# Mutating a nanobody against a PqqD family protein

The target is a PqqD family protein from Acidobacteriota, possibly a single domain of the full protein. The site of interest is a largely hydrophobic patch formed by helices and their neighboring loops, and the binder is a 126-residue nanobody (VHH).

Target sequence: MRPIARTNDLVVKRDTGQLYIEDVVNRKYIFLNPTSAYVWEKCDGKKDESAIAQEMGKDLGVDVSESFVSQIMNNLFAEELLVPEFM

Starting nanobody: QVQLQESGGGLVQAGGSLRLSCAASERISSSGAMGWFRQGPGKEREFAAAITWSGGSAYYADSVKGRFTISRDNDKNTVYLQMNSLKPDDTAVYYCAALRYFDLFNLLRPDKADYWGQGTQVTVSS

Predicted complex (target, then binder):
């Protein structure tokens, strides 16, 4: 699965690596910590959990598991911040 | 205020092993993490290893991976760093650090730690 970060109907404010997001359609406010923000911004329709984990690990200099990224992606889906690649 | 106390540092020959402990004065949040940074002579403080409190996920710098093992004892508010196959380059002051709220990016940055120990010297002789 290679989801795409949703960009429509969001007002995004960045503060010290964190994101504060107003979702105008769903009428809610979402906070993304630095790790969640990183994963969200890497979702471009071309990367699955494994690819993002490898990229994060290279950027940070530690091993990052696919399951760690998968948990973050599931949370982002639950917040309706990702669009599936087939929809 | 949480206080962190390191122990187990000392002098050891290259190839040897050493086990560091860090006890927290009170319970760290279940959402938190604890770990170790080190500062060698003339170097900046660098990340060595850390473990998440609730899930027990461990993270290691490339320079120590395969040789160091971090573990935790939640009941004792303590983390341990087992250091094997020690090299002279491992000589450093080892600092215990804690985050109240785990975030992987913040875990690796000394300026983001919420609590620090005073450090314990590890010296590896050739």
């Amino acid at each position: 699965m290679r989801p795409i970060a949703r960009t429509n109907d969001l007002v995004v404010k960045r503060d010290t690596g964190q994101l504060y997001i107003e979702d105008v359609v769903n009428r809610k406010y979402i906070f993304l910590n630095p790790t969640s923000a990183y994963v969200w911004e890497k979702c471009d329709g071309k990367k699955d959990e494994s690819a993002i984990a490898q990229e994060m690990g290279k950027d940070l200099g530690v091993d990052v598991s696919e399951s760690f990224v998968s948990q973050i992606m599931n949370n982002l889906f639950a917040e309706e911040l990702l669009v599936p690649e087939f929809m | 205020q949480v206080q962190l106390q390191e122990s187990g540092g000392g002098l050891v020959q290259a190839g040897g092993s050493l086990r560091l402990s860090c006890a927290a004065s009170e319970r760290i949040s279940s959402s938190g993490a604890m770990g170790w940074f080190r500062q060698g002579p003339g170097k900046e403080r660098e990340f060595a290893a850390a473990i998440t409190w609730s899930g027990g996920s461990a993270y290691y710098a490339d320079s120590v991976k395969g040789r160091f093992t971090i573990s935790r004892d939640n009941d004792k508010n303590t983390v341990y760093l087992q250091m094997n196959s020690l090299k002279p380059d491992d000589t450093a002051v080892y600092y215990c650090a804690a985050l109240r709220y785990f975030d992987l990016f913040n875990l690796l940055r000394p300026d983001k730690a919420d609590y620090w120990g005073q450090g314990t010297q590890v010296t590896v002789s050739s």

All structures here are computed rather than measured, so read every effect on binding as a prediction. Residues are numbered sequentially along each chain, not by an antibody scheme.

The target's helices supply P34, T35, Y38, L60 and F68 to the site, and its loops supply N33, V62 and D63. The nanobody meets them mainly through its third complementarity-determining loop, CDR3. From the binder's framework, F47 rests against target V62, and K65 forms a salt bridge with target D63. Each round makes one mutation in the working design, the best design so far.

## F105Y

What happens when binder F105, in CDR3, gains a hydroxyl group?

F105Y is predicted to bind far worse. The phenylalanine sits among target P34, T35, Y38 and L60, whereas the tyrosine variant cannot be placed reliably on the target. The hydroxyl may crowd this mostly nonpolar spot, or be buried without a hydrogen-bond partner. The starting sequence remains the working design.

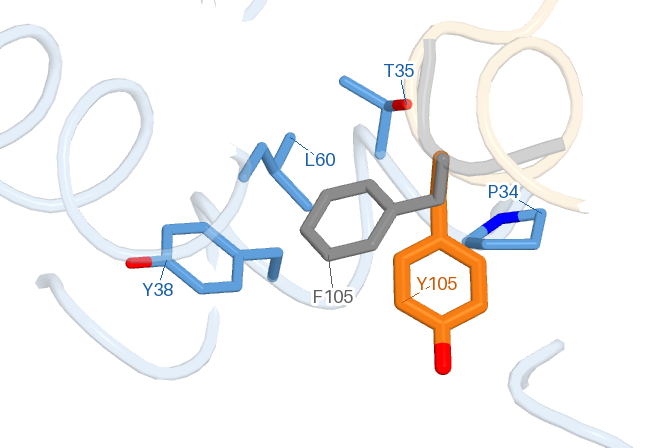
F105Y beside target P34, T35, Y38 and L60, with the old side chain in gray, the new one in orange and target residues in blue. Here and below, any dashes link polar atoms that lie close in one sampled model; the text follows the consensus of the predictions, so the two can differ.

## L99I

Does it matter if binder L99, in CDR3, becomes its isomer isoleucine?

L99I brings a predicted loss. Neither residue makes a consistent contact with the target, so contacts do not explain the result. Isoleucine branches closer to the backbone, which might alter how the loop is supported. Leucine stays.

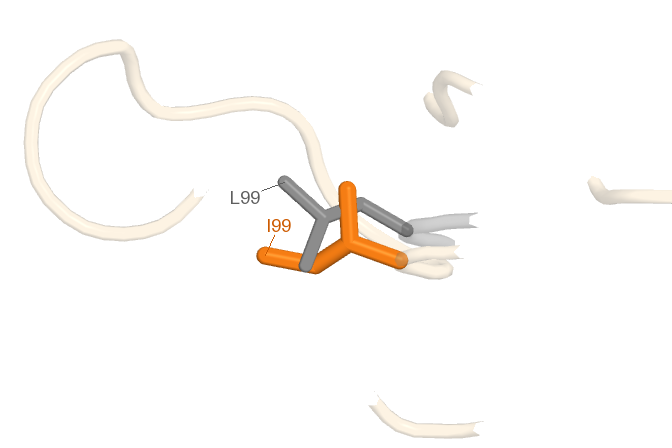
L99I, with no target residue near enough to be drawn.

## L108W

How does the design respond to tryptophan in place of CDR3 residue L108?

With L108W, the modelled interface deteriorates sharply. Leucine lies against target L60 and V62, and with tryptophan no dependable binding arrangement emerges. Both side chains are hydrophobic, so the size and rigidity of the indole ring are the likelier problem. The mutation is dropped.

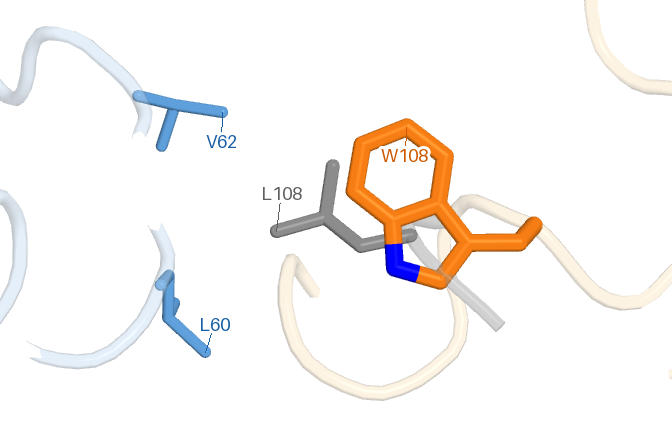
L108W with target L60 and V62.

## F105I

What if the ring of binder F105 gives way to a branched isoleucine?

F105I is predicted to bind far better. Isoleucine retains the contacts with target P34, T35, Y38 and L60, and its backbone now forms a hydrogen bond to T35. Nearby, binder D103 also settles against T35.

A plausible reading is that the smaller side chain still covers the hydrophobic patch while letting the loop sit closer to the helix. F105I enters the working design.

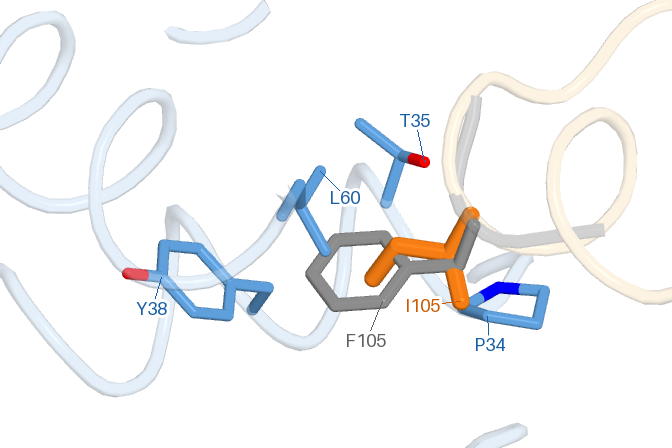
F105I among target P34, T35, Y38 and L60.

## L104A

What follows from trimming the neighboring CDR3 residue, L104, to alanine?

The modelled interaction gets much weaker with L104A. Leucine touches target L60 and F68 while its backbone hydrogen-bonds to T35, and the alanine variant has no well-defined position on the target. Alanine has the same backbone groups, so the loss probably comes from removing hydrophobic bulk. L104 is retained.

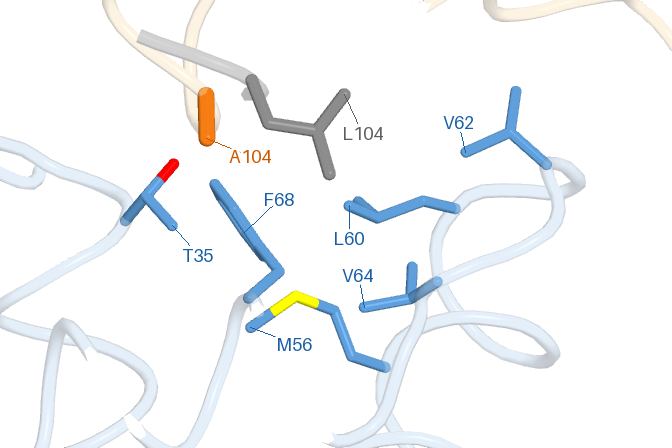
L104A laid onto the earlier design's pose, with target T35, M56, L60, V62, V64 and F68.

## D103E

Glutamate has the charge of binder D103 and one more methylene group, so what does that exchange do in CDR3?

D103E causes a large predicted loss. Aspartate fits against target N33, P34 and T35, hydrogen-bonding to both the backbone and the side chain of T35. With glutamate, the modelled complex becomes uncertain. The extra length probably carries the carboxylate past its partners, and the working design keeps aspartate.

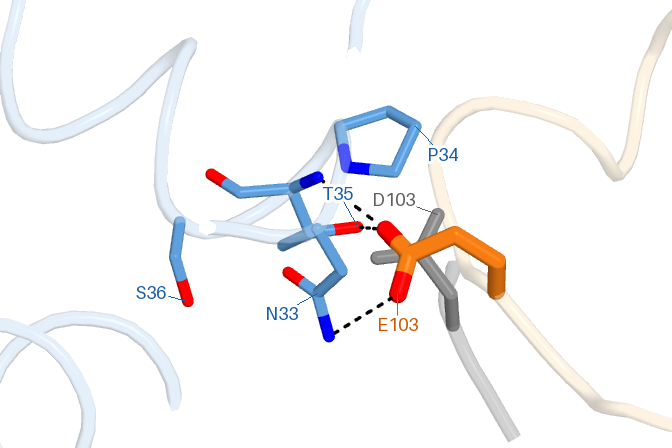
D103E with target N33, P34, T35 and S36.

## L104W

How does a large aromatic side chain fare at binder position 104?

L104W is predicted to diminish binding greatly. Where leucine lies against target L60 and F68, tryptophan yields no trustworthy placement of the nanobody. Together with the alanine result, this suggests a space that needs filling but has limited room. The working design is unchanged.

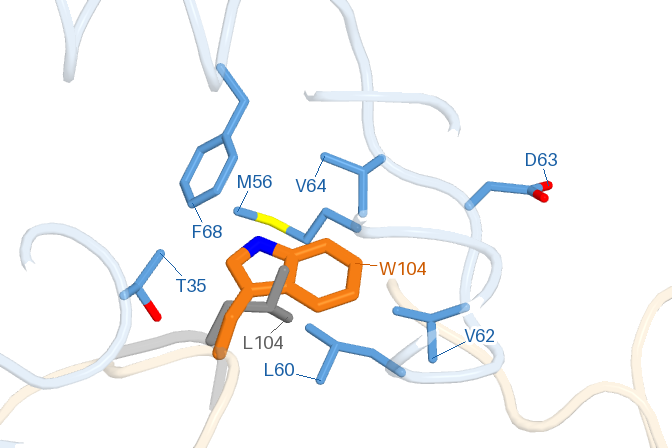
L104W superimposed on the earlier design's pose, with target T35, M56, L60, V62, D63, V64 and F68.

## D103T

What is the effect of threonine, small and polar but neutral, at binder position 103?

The modelled interface deteriorates badly with D103T. No reliable arrangement replaces the one in which aspartate hydrogen-bonds to target T35. A lone hydroxyl on a branched side chain presumably cannot reproduce the reach or charge of a carboxylate. D103 stays.

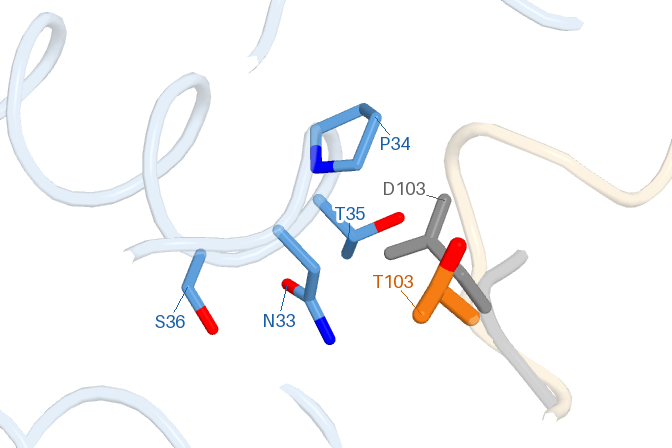
D103T laid onto the earlier design's pose, with target N33, P34, T35 and S36.

## I105P

What happens when proline replaces the isoleucine now at binder position 105?

I105P is predicted to bind far worse. Isoleucine contacts target P34, T35, Y38 and L60 and makes a backbone hydrogen bond to T35, while the proline variant's placement is unresolved. Proline lacks a backbone NH and restricts the shape of a loop, either of which could upset this fit. Isoleucine is kept.

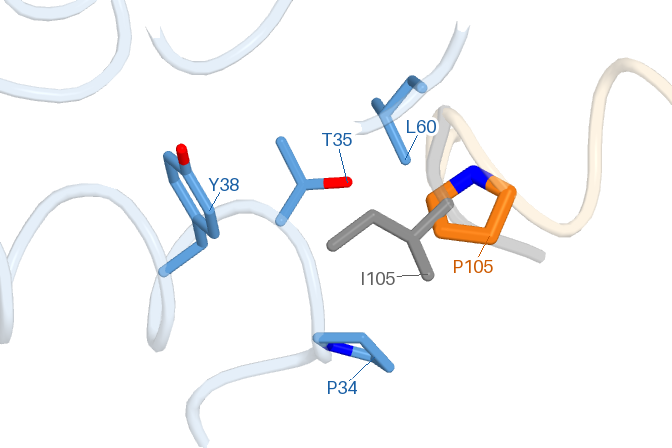
I105P with target P34, T35, Y38 and L60.

## F102L

How does exchanging aromatic F102 for aliphatic leucine affect CDR3?

A large predicted loss follows F102L. Phenylalanine leans on target F68, whereas leucine loses that contact and only grazes target N33. The ring likely provides the reach and broad surface needed to meet its aromatic partner. F102 remains.

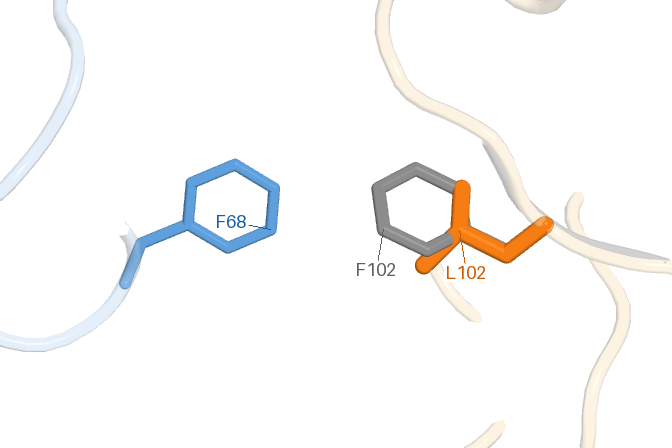
F102L beside target F68.

## N106S

What does shortening CDR3 residue N106 to serine do?

N106S leaves predicted binding about the same. Asparagine and serine each just brush target P34, so swapping one small polar residue for another seems to matter little at this edge of the interface. The working design keeps asparagine.

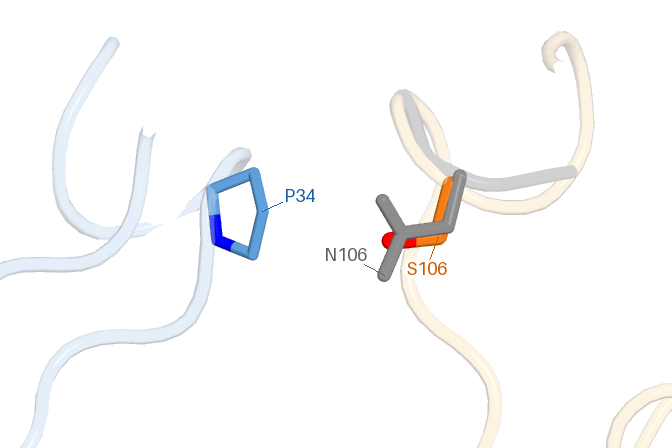
N106S beside target P34.

## N106L

And if binder N106 becomes a hydrophobic leucine?

The modelled interaction gets much weaker with N106L. Leucine makes fuller contact with target P34 than asparagine does, so the contacts alone do not account for the outcome. Perhaps this edge position suits a small polar residue that can stay hydrated. The mutation is not carried forward.

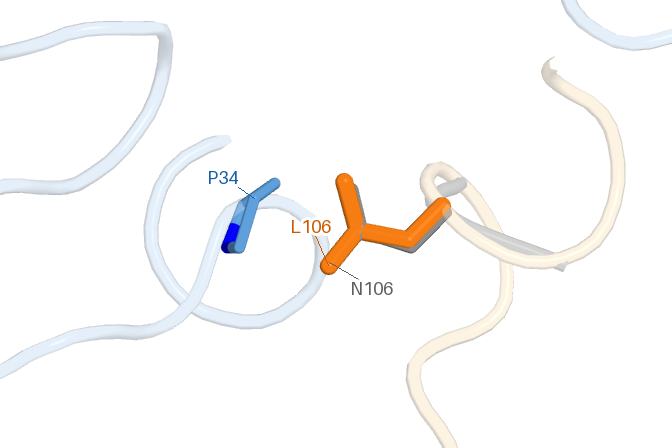
N106L beside target P34.

## D103N

Asparagine has nearly the shape of binder D103 without its charge, so how does it compare?

D103N is predicted to diminish binding severely. Aspartate nestles against target N33, P34 and T35, but the asparagine variant gives no credible complex. Replacing a carboxylate oxygen with an amide NH2 turns a hydrogen-bond acceptor into a donor. Alongside glutamate and threonine, this suggests that the bonds to T35 depend on both negative charge and short reach. Aspartate stays.

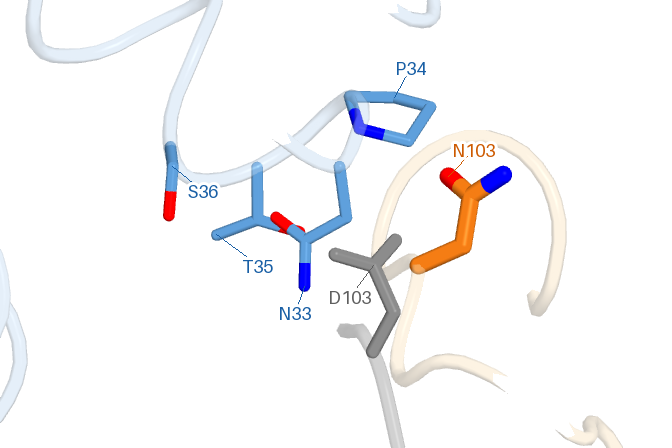
D103N with target N33, P34, T35 and S36.

## Y101E

What comes of replacing CDR3 residue Y101 with negatively charged glutamate?

Y101E gives a predicted gain. Neither side chain holds a persistent contact with the target, although binder N106 now rests more fully on target P34. The effect may be indirect, through loop shape or overall charge, and the contacts do not settle the cause. Y101E joins F105I in the working design.

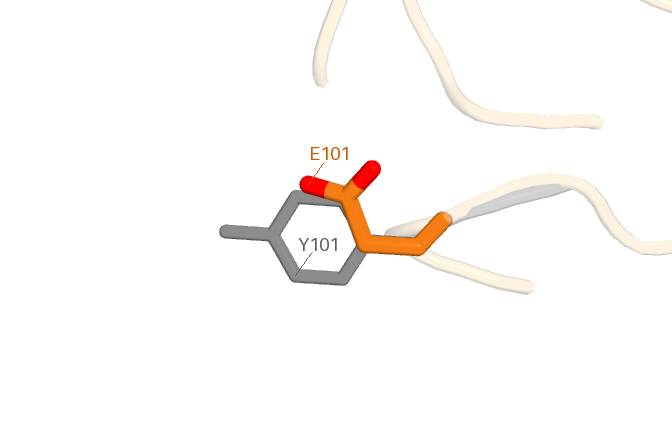
Y101E, with no target residue close enough to be shown.

## R109S

What happens when the long, positive R109 in CDR3 becomes serine?

R109S is predicted to bind worse. Arginine makes glancing contact with target T16, and serine has no lasting contact at all. So light a touch is a thin explanation, and arginine may also help organize a loop rich in acidic residues. R109 is retained.

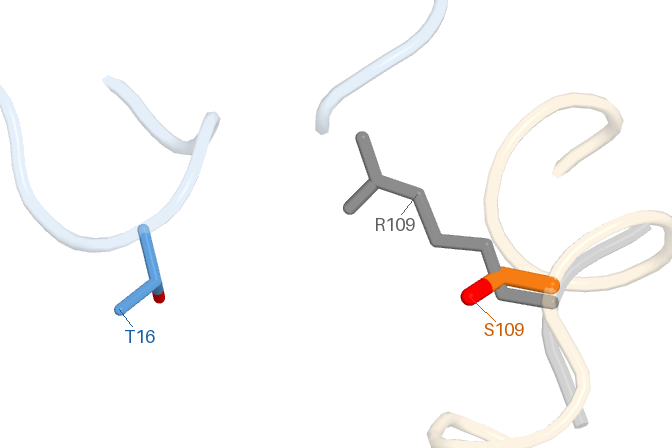
R109S near target T16.

## L104M

How does methionine, similar in size but unbranched, compare with binder L104?

With L104M, the modelled interface deteriorates greatly. In the current working design, leucine contacts target L60, V62 and F68. Methionine keeps L60, F68 and the backbone hydrogen bond to T35, but trades V62 for V64. Binder N106 also loses its close contact with target P34.

Given the alanine and tryptophan results, leucine's particular shape appears to matter as well as its hydrophobicity. It stays in place.

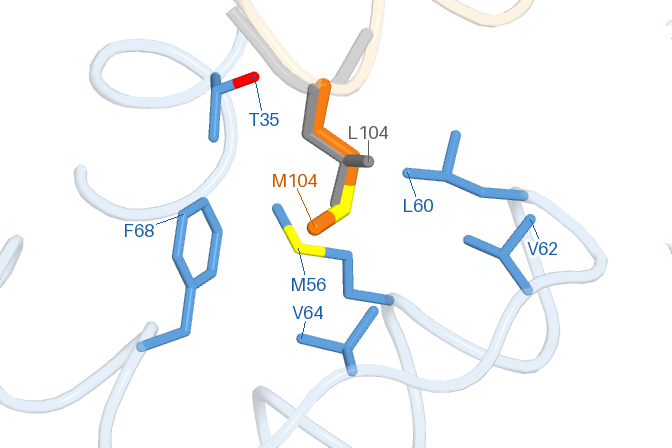
L104M with target T35, M56, L60, V62, V64 and F68.

## N106H

What does a histidine ring do at binder position 106?

N106H produces a large predicted loss. Histidine lies against target P34 just as asparagine does, but binder L104 loses its contact with target V62. A bulkier residue here may shift the loop, which would fit the tolerance of serine and the predicted loss with leucine. Asparagine is kept.

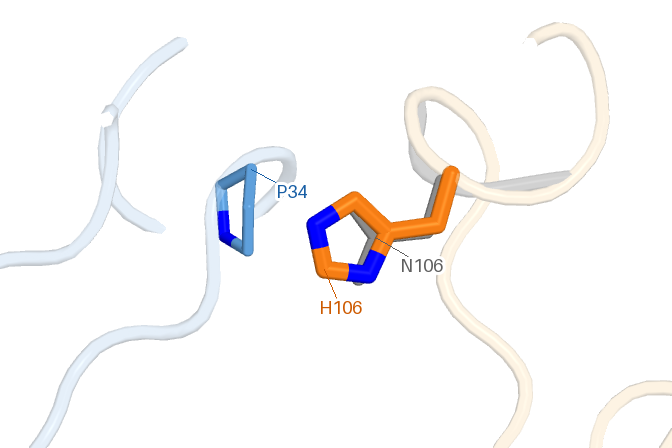
N106H beside target P34.

## The design with F105I and Y101E

The best design overall carries F105I and Y101E, and it is predicted to bind far better than the starting nanobody.

Final sequence: QVQLQESGGGLVQAGGSLRLSCAASERISSSGAMGWFRQGPGKEREFAAAITWSGGSAYYADSVKGRFTISRDNDKNTVYLQMNSLKPDDTAVYYCAALREFDLINLLRPDKADYWGQGTQVTVSS

Its interface is modelled with confidence. Binder residues 102 to 106 and L108 cover the patch running from target N33, P34 and T35 across to L60, V62 and F68. Framework F47 and CDR2 residue Y59 both touch target V62, while binder K65 keeps its salt bridge with target D63.

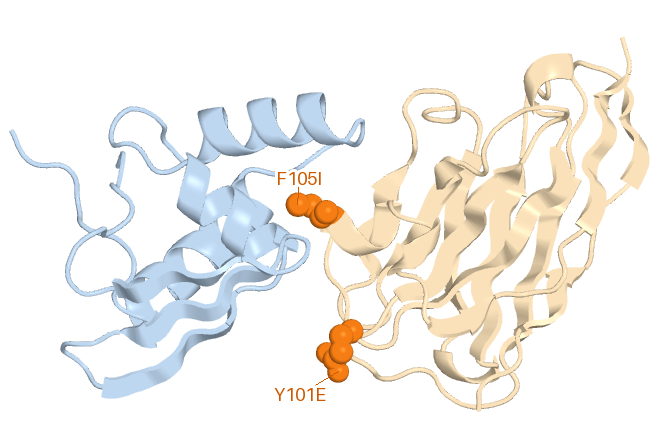
The whole final complex, with the target in pale blue, the binder in pale orange and the side chains changed by F105I and Y101E as orange spheres.

## What this target wants from a binder

The predictions favor a precise polar anchor beside closely fitted hydrophobic side chains. The anchor is aspartate at binder position 103, hydrogen-bonded to target T35 and supported by the backbone of positions 104 and 105. Around it, the models prefer phenylalanine at 102 against target F68, leucine at 104 and 108 against target L60 and V62, and isoleucine at 105 among target P34, T35, Y38 and L60.

At the margins, they favor a small polar residue at binder position 106, glutamate over tyrosine at 101, leucine over isoleucine at 99 and arginine over serine at 109, though direct contacts explain little of this. Binder F47, Y59 and K65 add contacts, but their alternatives are untested.

For predicted binding, the changes to avoid are lengthening or neutralizing D103, swapping the ring at 102 for leucine, resizing or reshaping L104, placing tyrosine or proline at 105, and adding bulk at 106 or 108.